# Minibinder interface review: a Sulfurovum FAD/FMN-containing dehydrogenase

The target was an FAD/FMN-containing dehydrogenase from an unclassified Sulfurovum, or possibly one domain of it.

Target sequence: MKTLWLSLLLTLTFAWGGYSVGQTFDIATLSDQNNQKVSLAKAQKIMVAFDKASYYDMDQFLATKPNFLQTHTIAFINDISAVPSAIVKLFIQPAMKKKSYPILLLKDSEASKKLDYREGKITIYSLKRGKVVKIEYIDSQKIGDYFK

Starting binder sequence: SEEEANILVDSLREWADIGAILAELGGDEDEDPELREERRRFFRALSGNERFREFIEEVRRAA

Co-folded model of the target and the binder:
Amino acid sequence: MKTLWLSLLLTLTFAWGGYSVGQTFDIATLSDQNNQKVSLAKAQKIMVAFDKASYYDMDQFLATKPNFLQTHTIAFINDISAVPSAIVKLFIQPAMKKKSYPILLLKDSEASKKLDYREGKITIYSLKRGKVVKIEYIDSQKIGDYFK
Amino acid sequence: SEEEANILVDSLREWADIGAILAELGGDEDEDPELREERRRFFRALSGNERFREFIEEVRRAA
């Protein structure tokens, strides 16, 4: 029993990867909600929302802070790789078009699988010259606390 | 197929802005006409699906 369980566990762990400190962040460009290509080459932080609630909390935080992403050199990614394209086209992307800041749409499931996901968290990658130097997870309801 | 429709409804429930759903049900005139037509066709295609009908009833009750 223990041997079979350990063998099964090892098999499951080989199916997933994430970033380690020192790795190059693999996503070089993404399109925003207005279909404009945005480079992540100069981002100092990448913040990833993986669900609707985390996106809304980030949107509320940014709504009263013009240029916050630009001022802090932050790329904000909404991971929608699990969402059918019809839903993105009809209900997600149109709702974002009037936002005054870029929302980078991650649609590629392979790139999404490399991201460090934690349920209910926003993942923050701190970058130096395109390499990951820190990975943090924050409650989306406490984004302001992170920046104090 | 029924399974495909269920996946789309579950995705609407998880990801779509409730305000956008209510606006489509109420016929928001400020929307892009082509987007409104595509949304209407999409809802019509799902109208026979039981999960979709349940979702729409939940949205209407919450309004």

All structures and binding outcomes here were computed, and no affinity was measured.

## Helix 1, the following loop and helix 3

The first candidate combined S11Y and D17G. Binder S11, in helix 1, lay against target P84, while D17, in the following loop, only grazed target K52 and Y56. Predicted affinity held level, and the starting design remained the parent. Y11 spread over target A82, V83 and P84 and hydrogen-bonded to the A82 backbone, while G17 made no lasting contact. Binder I21 lost touch with target F91, which may have offset the added packing.

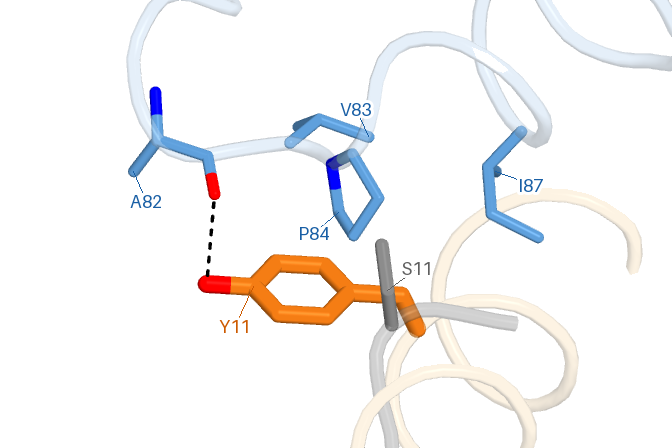
S11Y beside target A82, V83, P84 and I87, with the old side chain gray, the new one orange and target residues blue. These views use one predicted model apiece and draw its polar contacts as dashes; the text goes by what most predictions agree on, which may be fewer bonds.

Next came E14N with R39M. Binder E14 skimmed target K52; R39, in helix 3, hydrogen-bonded to the backbone of target L90 and leaned on F91. The modelled interface deteriorated, and the pair was dropped. N14 still skimmed K52, and M39 packed on L90 and F91, but methionine's side chain cannot donate that hydrogen bond. Binder L8 also lost target I87. The missing bond was a plausible cause, as was removing a negative charge near K52.

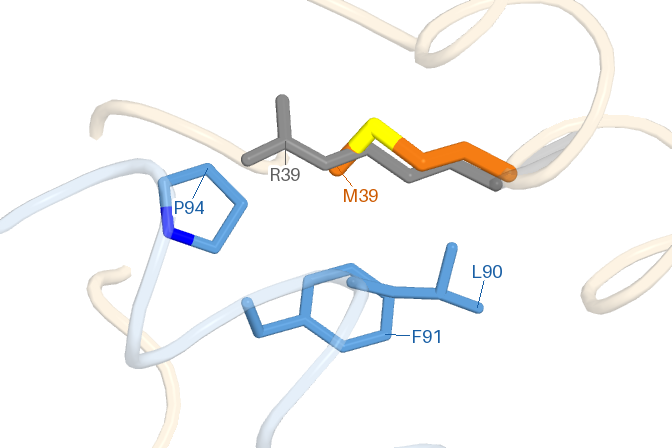
R39M with target L90, F91 and P94.

W15T and A16V were tried together. Binder W15 covered target F50, D51, K52, I80, V83 and I92, while A16, in the loop, touched F91 and made a backbone hydrogen bond to K52. Predicted binding was about the same, so the parent stood. T15 reached only V83, but V16 packed on F91 and I92, and binder I18, I21 and L25 picked up target F91, A95 and P94, respectively. This new nonpolar contact may have compensated for losing the broad indole ring.

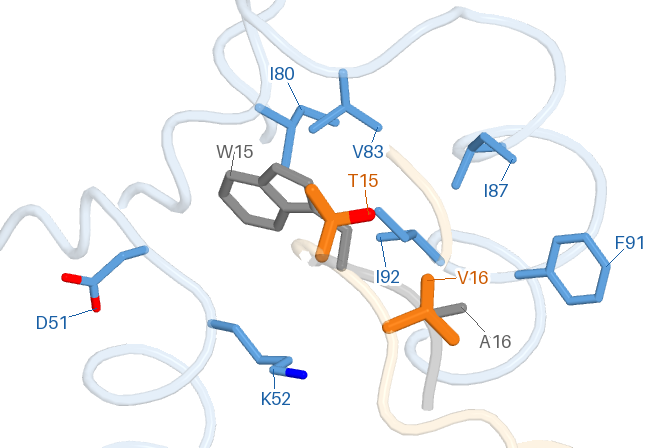
W15T and A16V with target D51, K52, I80, V83, I87, F91 and I92.

E38D shortened a helix 3 residue that formed a salt bridge with target K89 and rested on L90. The edit was predicted to be harmless, but was not kept. D38 only brushed those residues, suggesting that the bridge contributed little, as is common for charge pairs exposed to water.

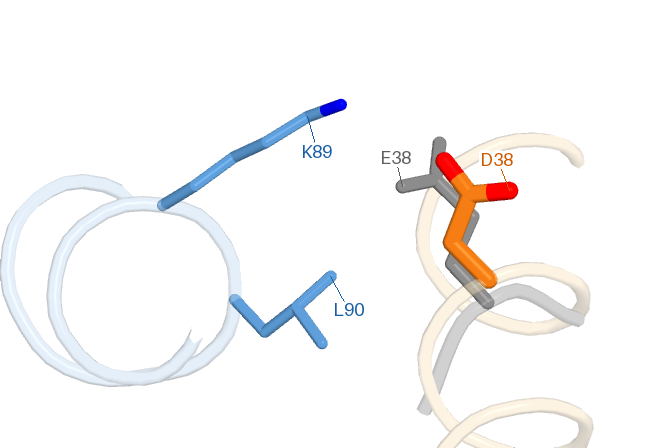
E38D with target K89 and L90.

A16V was then made alone, replacing the binder alanine that touched target F91 and bonded through its backbone to K52. Predicted affinity rose, and this candidate became the parent. V16 packed on F91 even though the backbone bond was absent from this model. Its branched side chain probably covered the aromatic ring better than a methyl group. The comparison also implied that W15T had cancelled this benefit in the earlier pair.

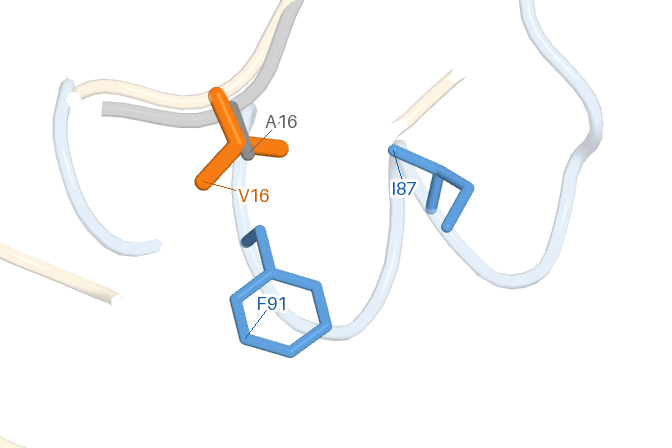
A16V with target I87 and F91.

## Helices 2 and 3 around target L90 and F91

The next candidate paired L35F with E38D. Binder L35 sat against target L90 and P94, and E38 against L90 with its salt bridge to K89. There was no predicted gain or loss, and neither edit was retained. F35 packed on K89 and L90, while D38 only grazed L90. Binder E34 formed a salt bridge with target K97, and R39 traded its hydrogen bond to L90 for packing. The contacts seemed to have been rearranged without net benefit.

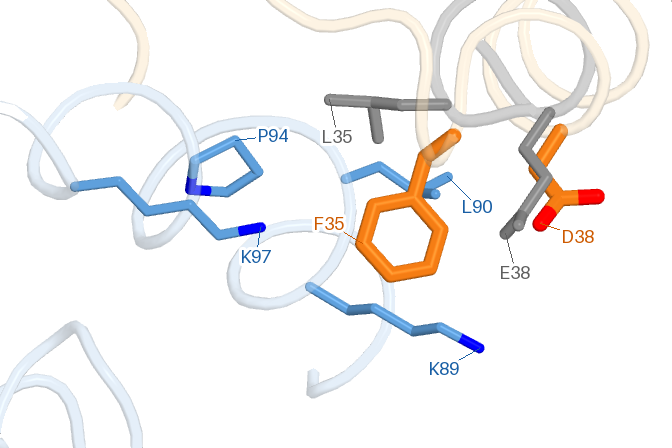
L35F and E38D with target K89, L90, P94 and K97.

E14A and R39Y replaced the binder glutamate at the fringe of target K52 and the arginine that touched F91 and bonded to the L90 backbone. This was a much poorer predicted binder and was set aside. A14 remained marginal, and Y39 kept the hydrogen bond while packing on L90 and F91. However, binder L35 lost target L90 and P94, and W15 lost K52. The bulky ring may have displaced its neighbours, but this pair also removed the E14 charge, so the cause remained unresolved.

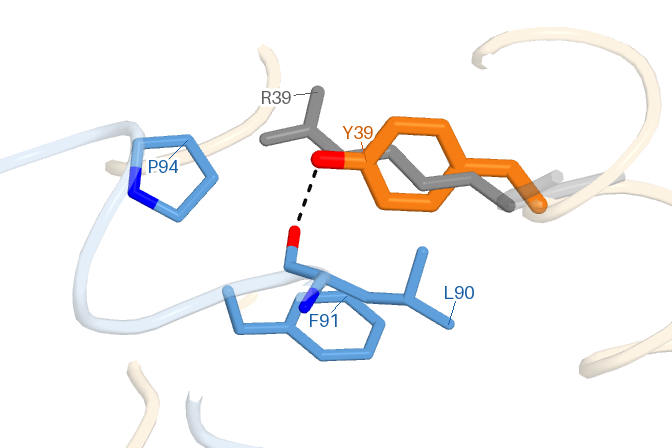
R39Y with target L90, F91 and P94.

A20E changed a helix 2 residue that had no consistent contact with the target. Predicted affinity stayed where it was, as did the parent. E20 came lightly against target F91 and A95, neither of which offered it a charged partner, and binder W15 lost target K52 and I80. The position was probably open enough for the carboxylate to stay in water.

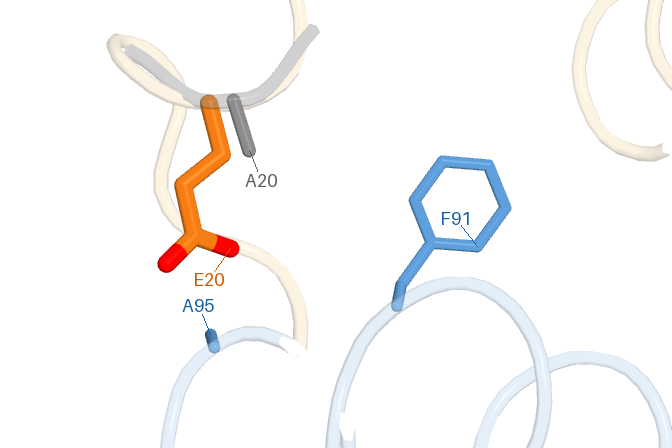
A20E with target F91 and A95.

E24A was combined with F42L. Binder E24, in helix 2, had no stable target contact, whereas F42, in helix 3, packed against target I87, L90 and F91. The modelled interface improved, and both edits passed into the new parent. A24 now met F91, while L42 touched only L90. Removing a charge and trimming a large ring may have let the helices settle more comfortably around F91, though neither edit could be credited separately.

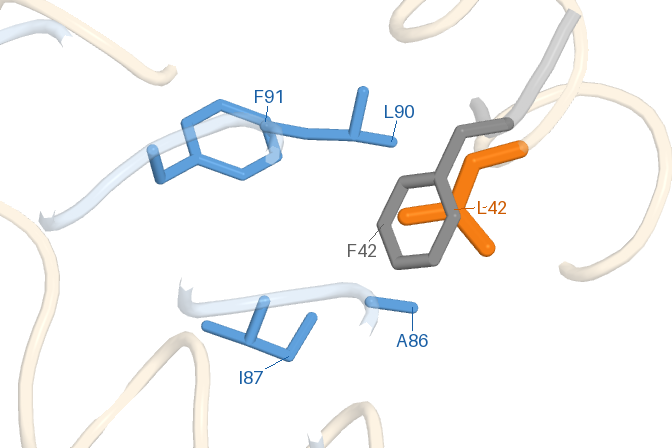
F42L with target A86, I87, L90 and F91.

L12M and I21E followed. Binder L12, in helix 1, packed on target I87 and F91; I21, in helix 2, only just reached F91. The result was a large predicted loss, and the candidate was discarded. It could not be placed reliably on the target, leaving no contacts to interpret. One possibility was that a charge at position 21 disrupted the nonpolar surroundings of F91 or the binder's own packing.

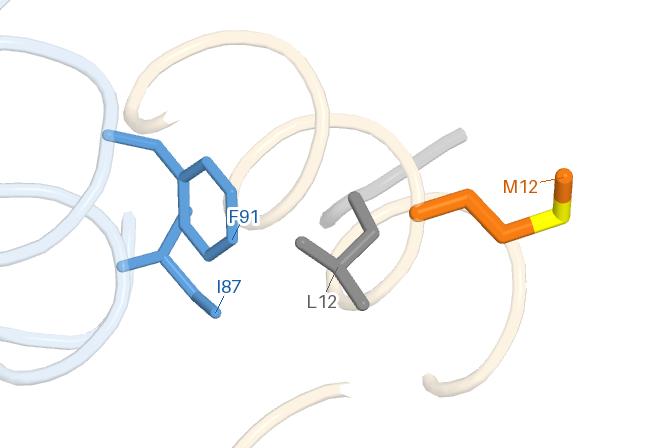
L12M with target I87 and F91, shown with the variant laid onto the parent's pose.

I21V removed one carbon from the same binder isoleucine at the edge of target F91. The modelled interface was no better or worse, and the edit was left out. V21 had no persistent target contact, so the light touch on F91 appeared dispensable when the side chain stayed nonpolar.

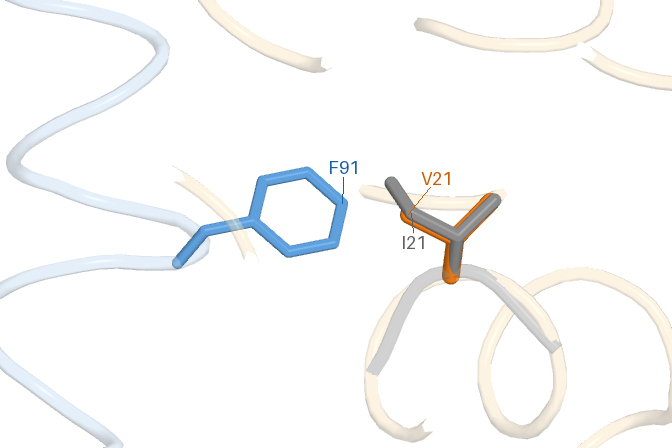
I21V with target F91.

R39H replaced the binder arginine, which in this parent packed on target L90 and F91 and hydrogen-bonded to the L90 backbone. The edit was predicted to be harmless, though the parent kept arginine. H39 reproduced both the packing and the bond, suggesting that a smaller polar donor could do the same job.

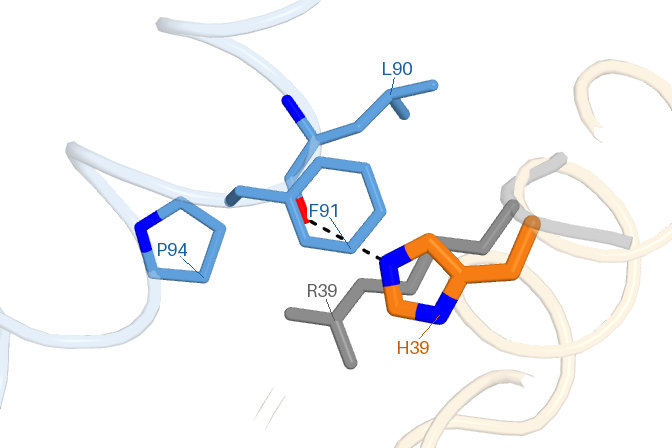
R39H with target L90, F91 and P94.

## The surfaces facing target P84, I87 and F91

L12M returned, this time with A20G. Binder L12 lay on target I87 and F91, and A20 now grazed F91. Predicted affinity was essentially unchanged, and neither edit was adopted. M12 and G20 kept those respective contacts. Flexible, nonpolar methionine seemed an adequate substitute for leucine, which pointed to I21E as the likelier cause of the earlier large predicted loss.

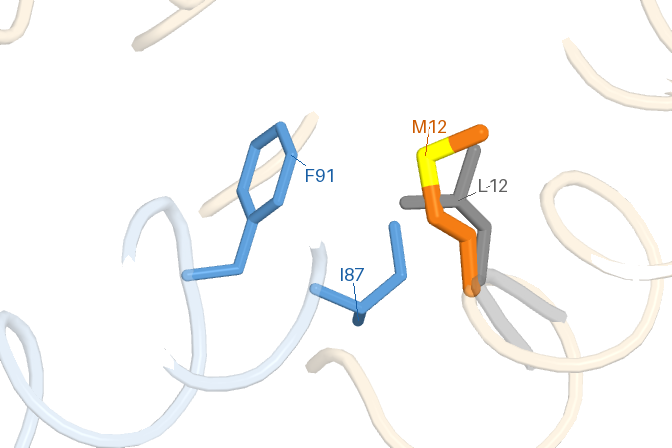
L12M with target I87 and F91.

Another candidate carried I7D and A24V. Binder I7 made only glancing contact with target P84, while A24 packed on F91. It was an equally good predicted binder and did not displace the parent. D7 remained at the fringe of P84, and V24 still met F91. Position 7 was probably exposed enough to accept a charge, and position 24 appeared to have room for valine.

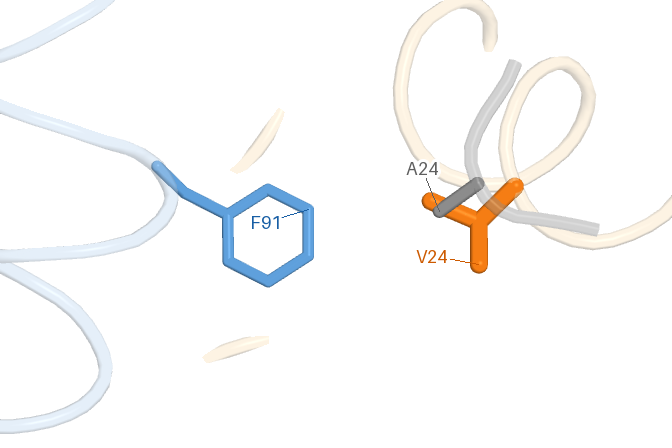
A24V with target F91.

## Target K89, L90 and F91 against the loop and helices 2 and 3

E38D was tested on the current parent, where the binder glutamate still paired with target K89 and lay on L90. Predicted binding did not shift, and the glutamate stayed. D38 kept the L90 packing without the salt bridge, further evidence that the bridge was optional.

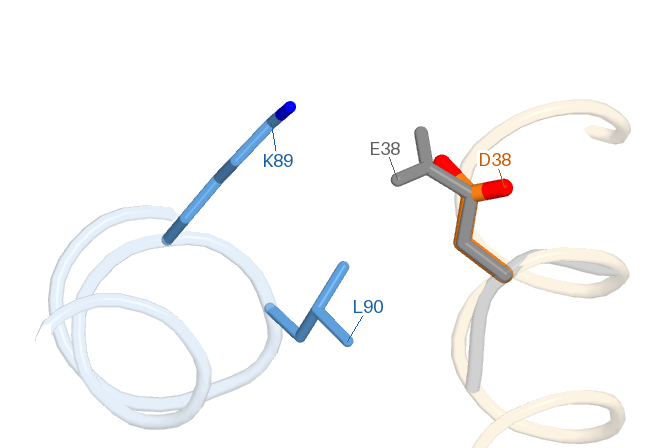
E38D with target K89 and L90.

A20F put an aromatic ring where the binder alanine had skimmed target F91. The modelled interface came out about even, so the edit was not taken forward. F20 packed on F91 and A95; binder I21 and L42 also gained F91, and S11 gained target I87. Meanwhile, binder W15, A24 and L35 lost target K52, F91 and L90, respectively. The ring seemed to redistribute the packing more than improve it.

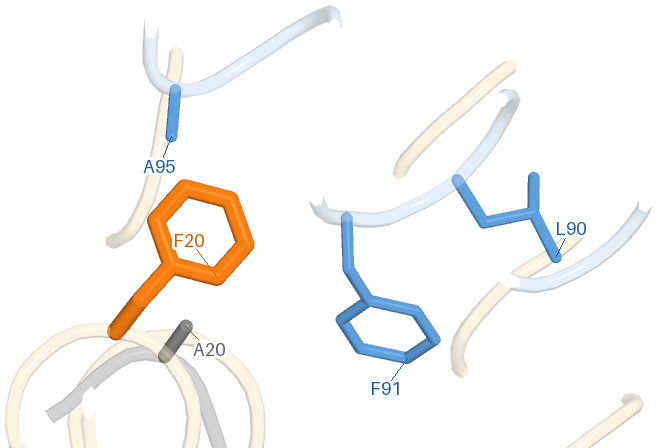
A20F with target L90, F91 and A95.

V16F enlarged the binder's loop valine, which packed on target F91 and, in this parent, made a backbone hydrogen bond to K52. Predicted affinity fell sharply, and valine was retained. F16 touched F91 and I92 but lost the bond. Binder W15 exchanged target D51 for I92, and S11 gained I87. The bond alone was an unlikely explanation, since it had also vanished when A16V brought a predicted gain. More probably, the ring was too large for this site and shifted the loop.

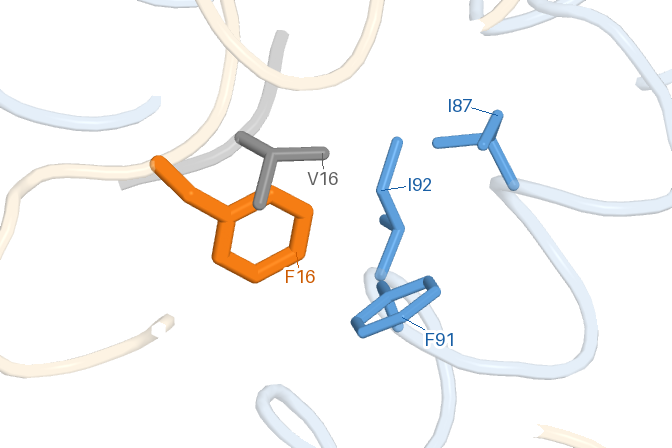
V16F with target I87, F91 and I92.

E38F exchanged the binder glutamate that bridged to target K89 and touched L90 for an uncharged ring. It made no appreciable predicted difference and was not kept. F38 packed on L90 without the bridge, suggesting that this position was permissive about both size and charge.

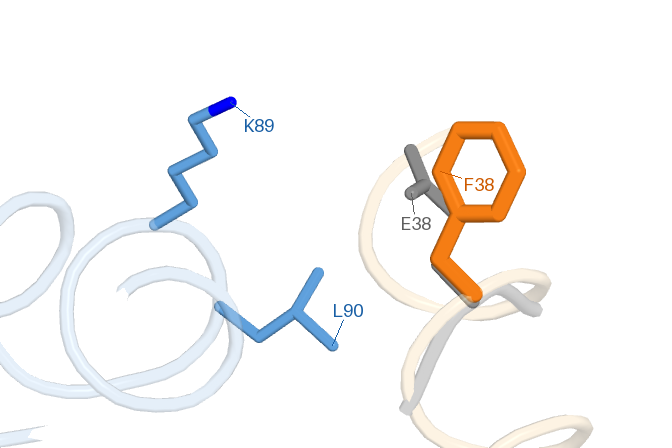
E38F with target K89 and L90.

I21V and E38D were also combined. Binder I21 brushed target F91, while E38 had its K89 salt bridge and L90 packing. Predicted affinity was again level, leaving the parent in place. V21 drew clear of the target and D38 kept only L90. As with the separate edits, the lost contacts appeared to matter little.

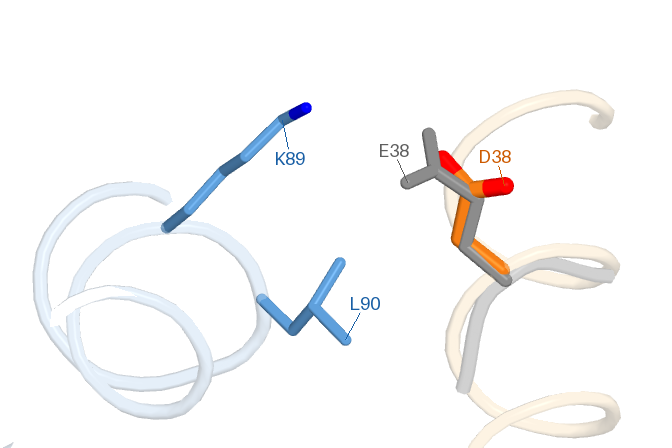
E38D with target K89 and L90.

## The complex as a whole

The best design carried A16V, E24A and F42L. It was a far better predicted binder than the starting design, and its interface was modelled with confidence.

Final binder sequence: SEEEANILVDSLREWVDIGAILAALGGDEDEDPELREERRRLFRALSGNERFREFIEEVRRAA

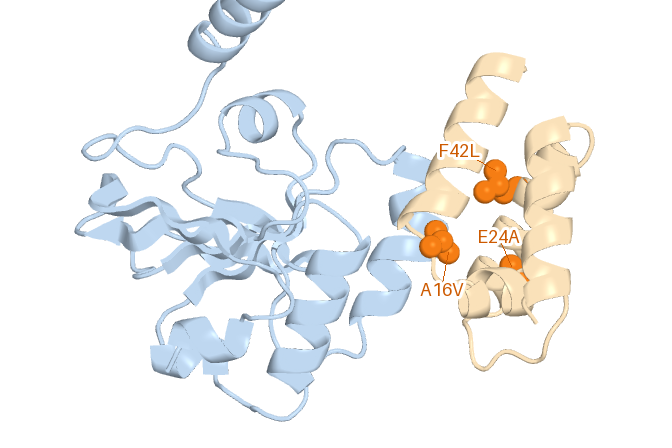
The whole final complex, with the target pale blue, the binder pale orange and the side chains that differ from the start as orange spheres.

## What the target wants from a binder

The predictions favored well-fitted nonpolar side chains around target F91 and its neighbours I87 and L90. Binder L12, V16, A24 and F43 met F91, L35 and L42 met L90, and L8 and S11 covered P84, with L8 and L12 reaching I87. Size mattered most clearly at binder position 16, where valine was preferred to alanine and strongly preferred to phenylalanine. Alanine at 24 with leucine at 42 was favored as a pair. W15 was worth keeping for its coverage of target D51, K52, I80 and V83.

At binder position 39, arginine or histidine supplied packing and a hydrogen bond to the target L90 backbone. Methionine and tyrosine there appeared only in poorer predicted binders, both of which also lacked E14, so the cautious choice was to avoid those residues and keep that glutamate. Position 21 was best left nonpolar, although the evidence against a charge was indirect.

Binder positions 20 and 38 tolerated varied chemistry, and the salt bridge to target K89 was dispensable. Extra bulk at these edges brought no predicted gain; the predictions favored a good fit around F91 over simply adding contacts.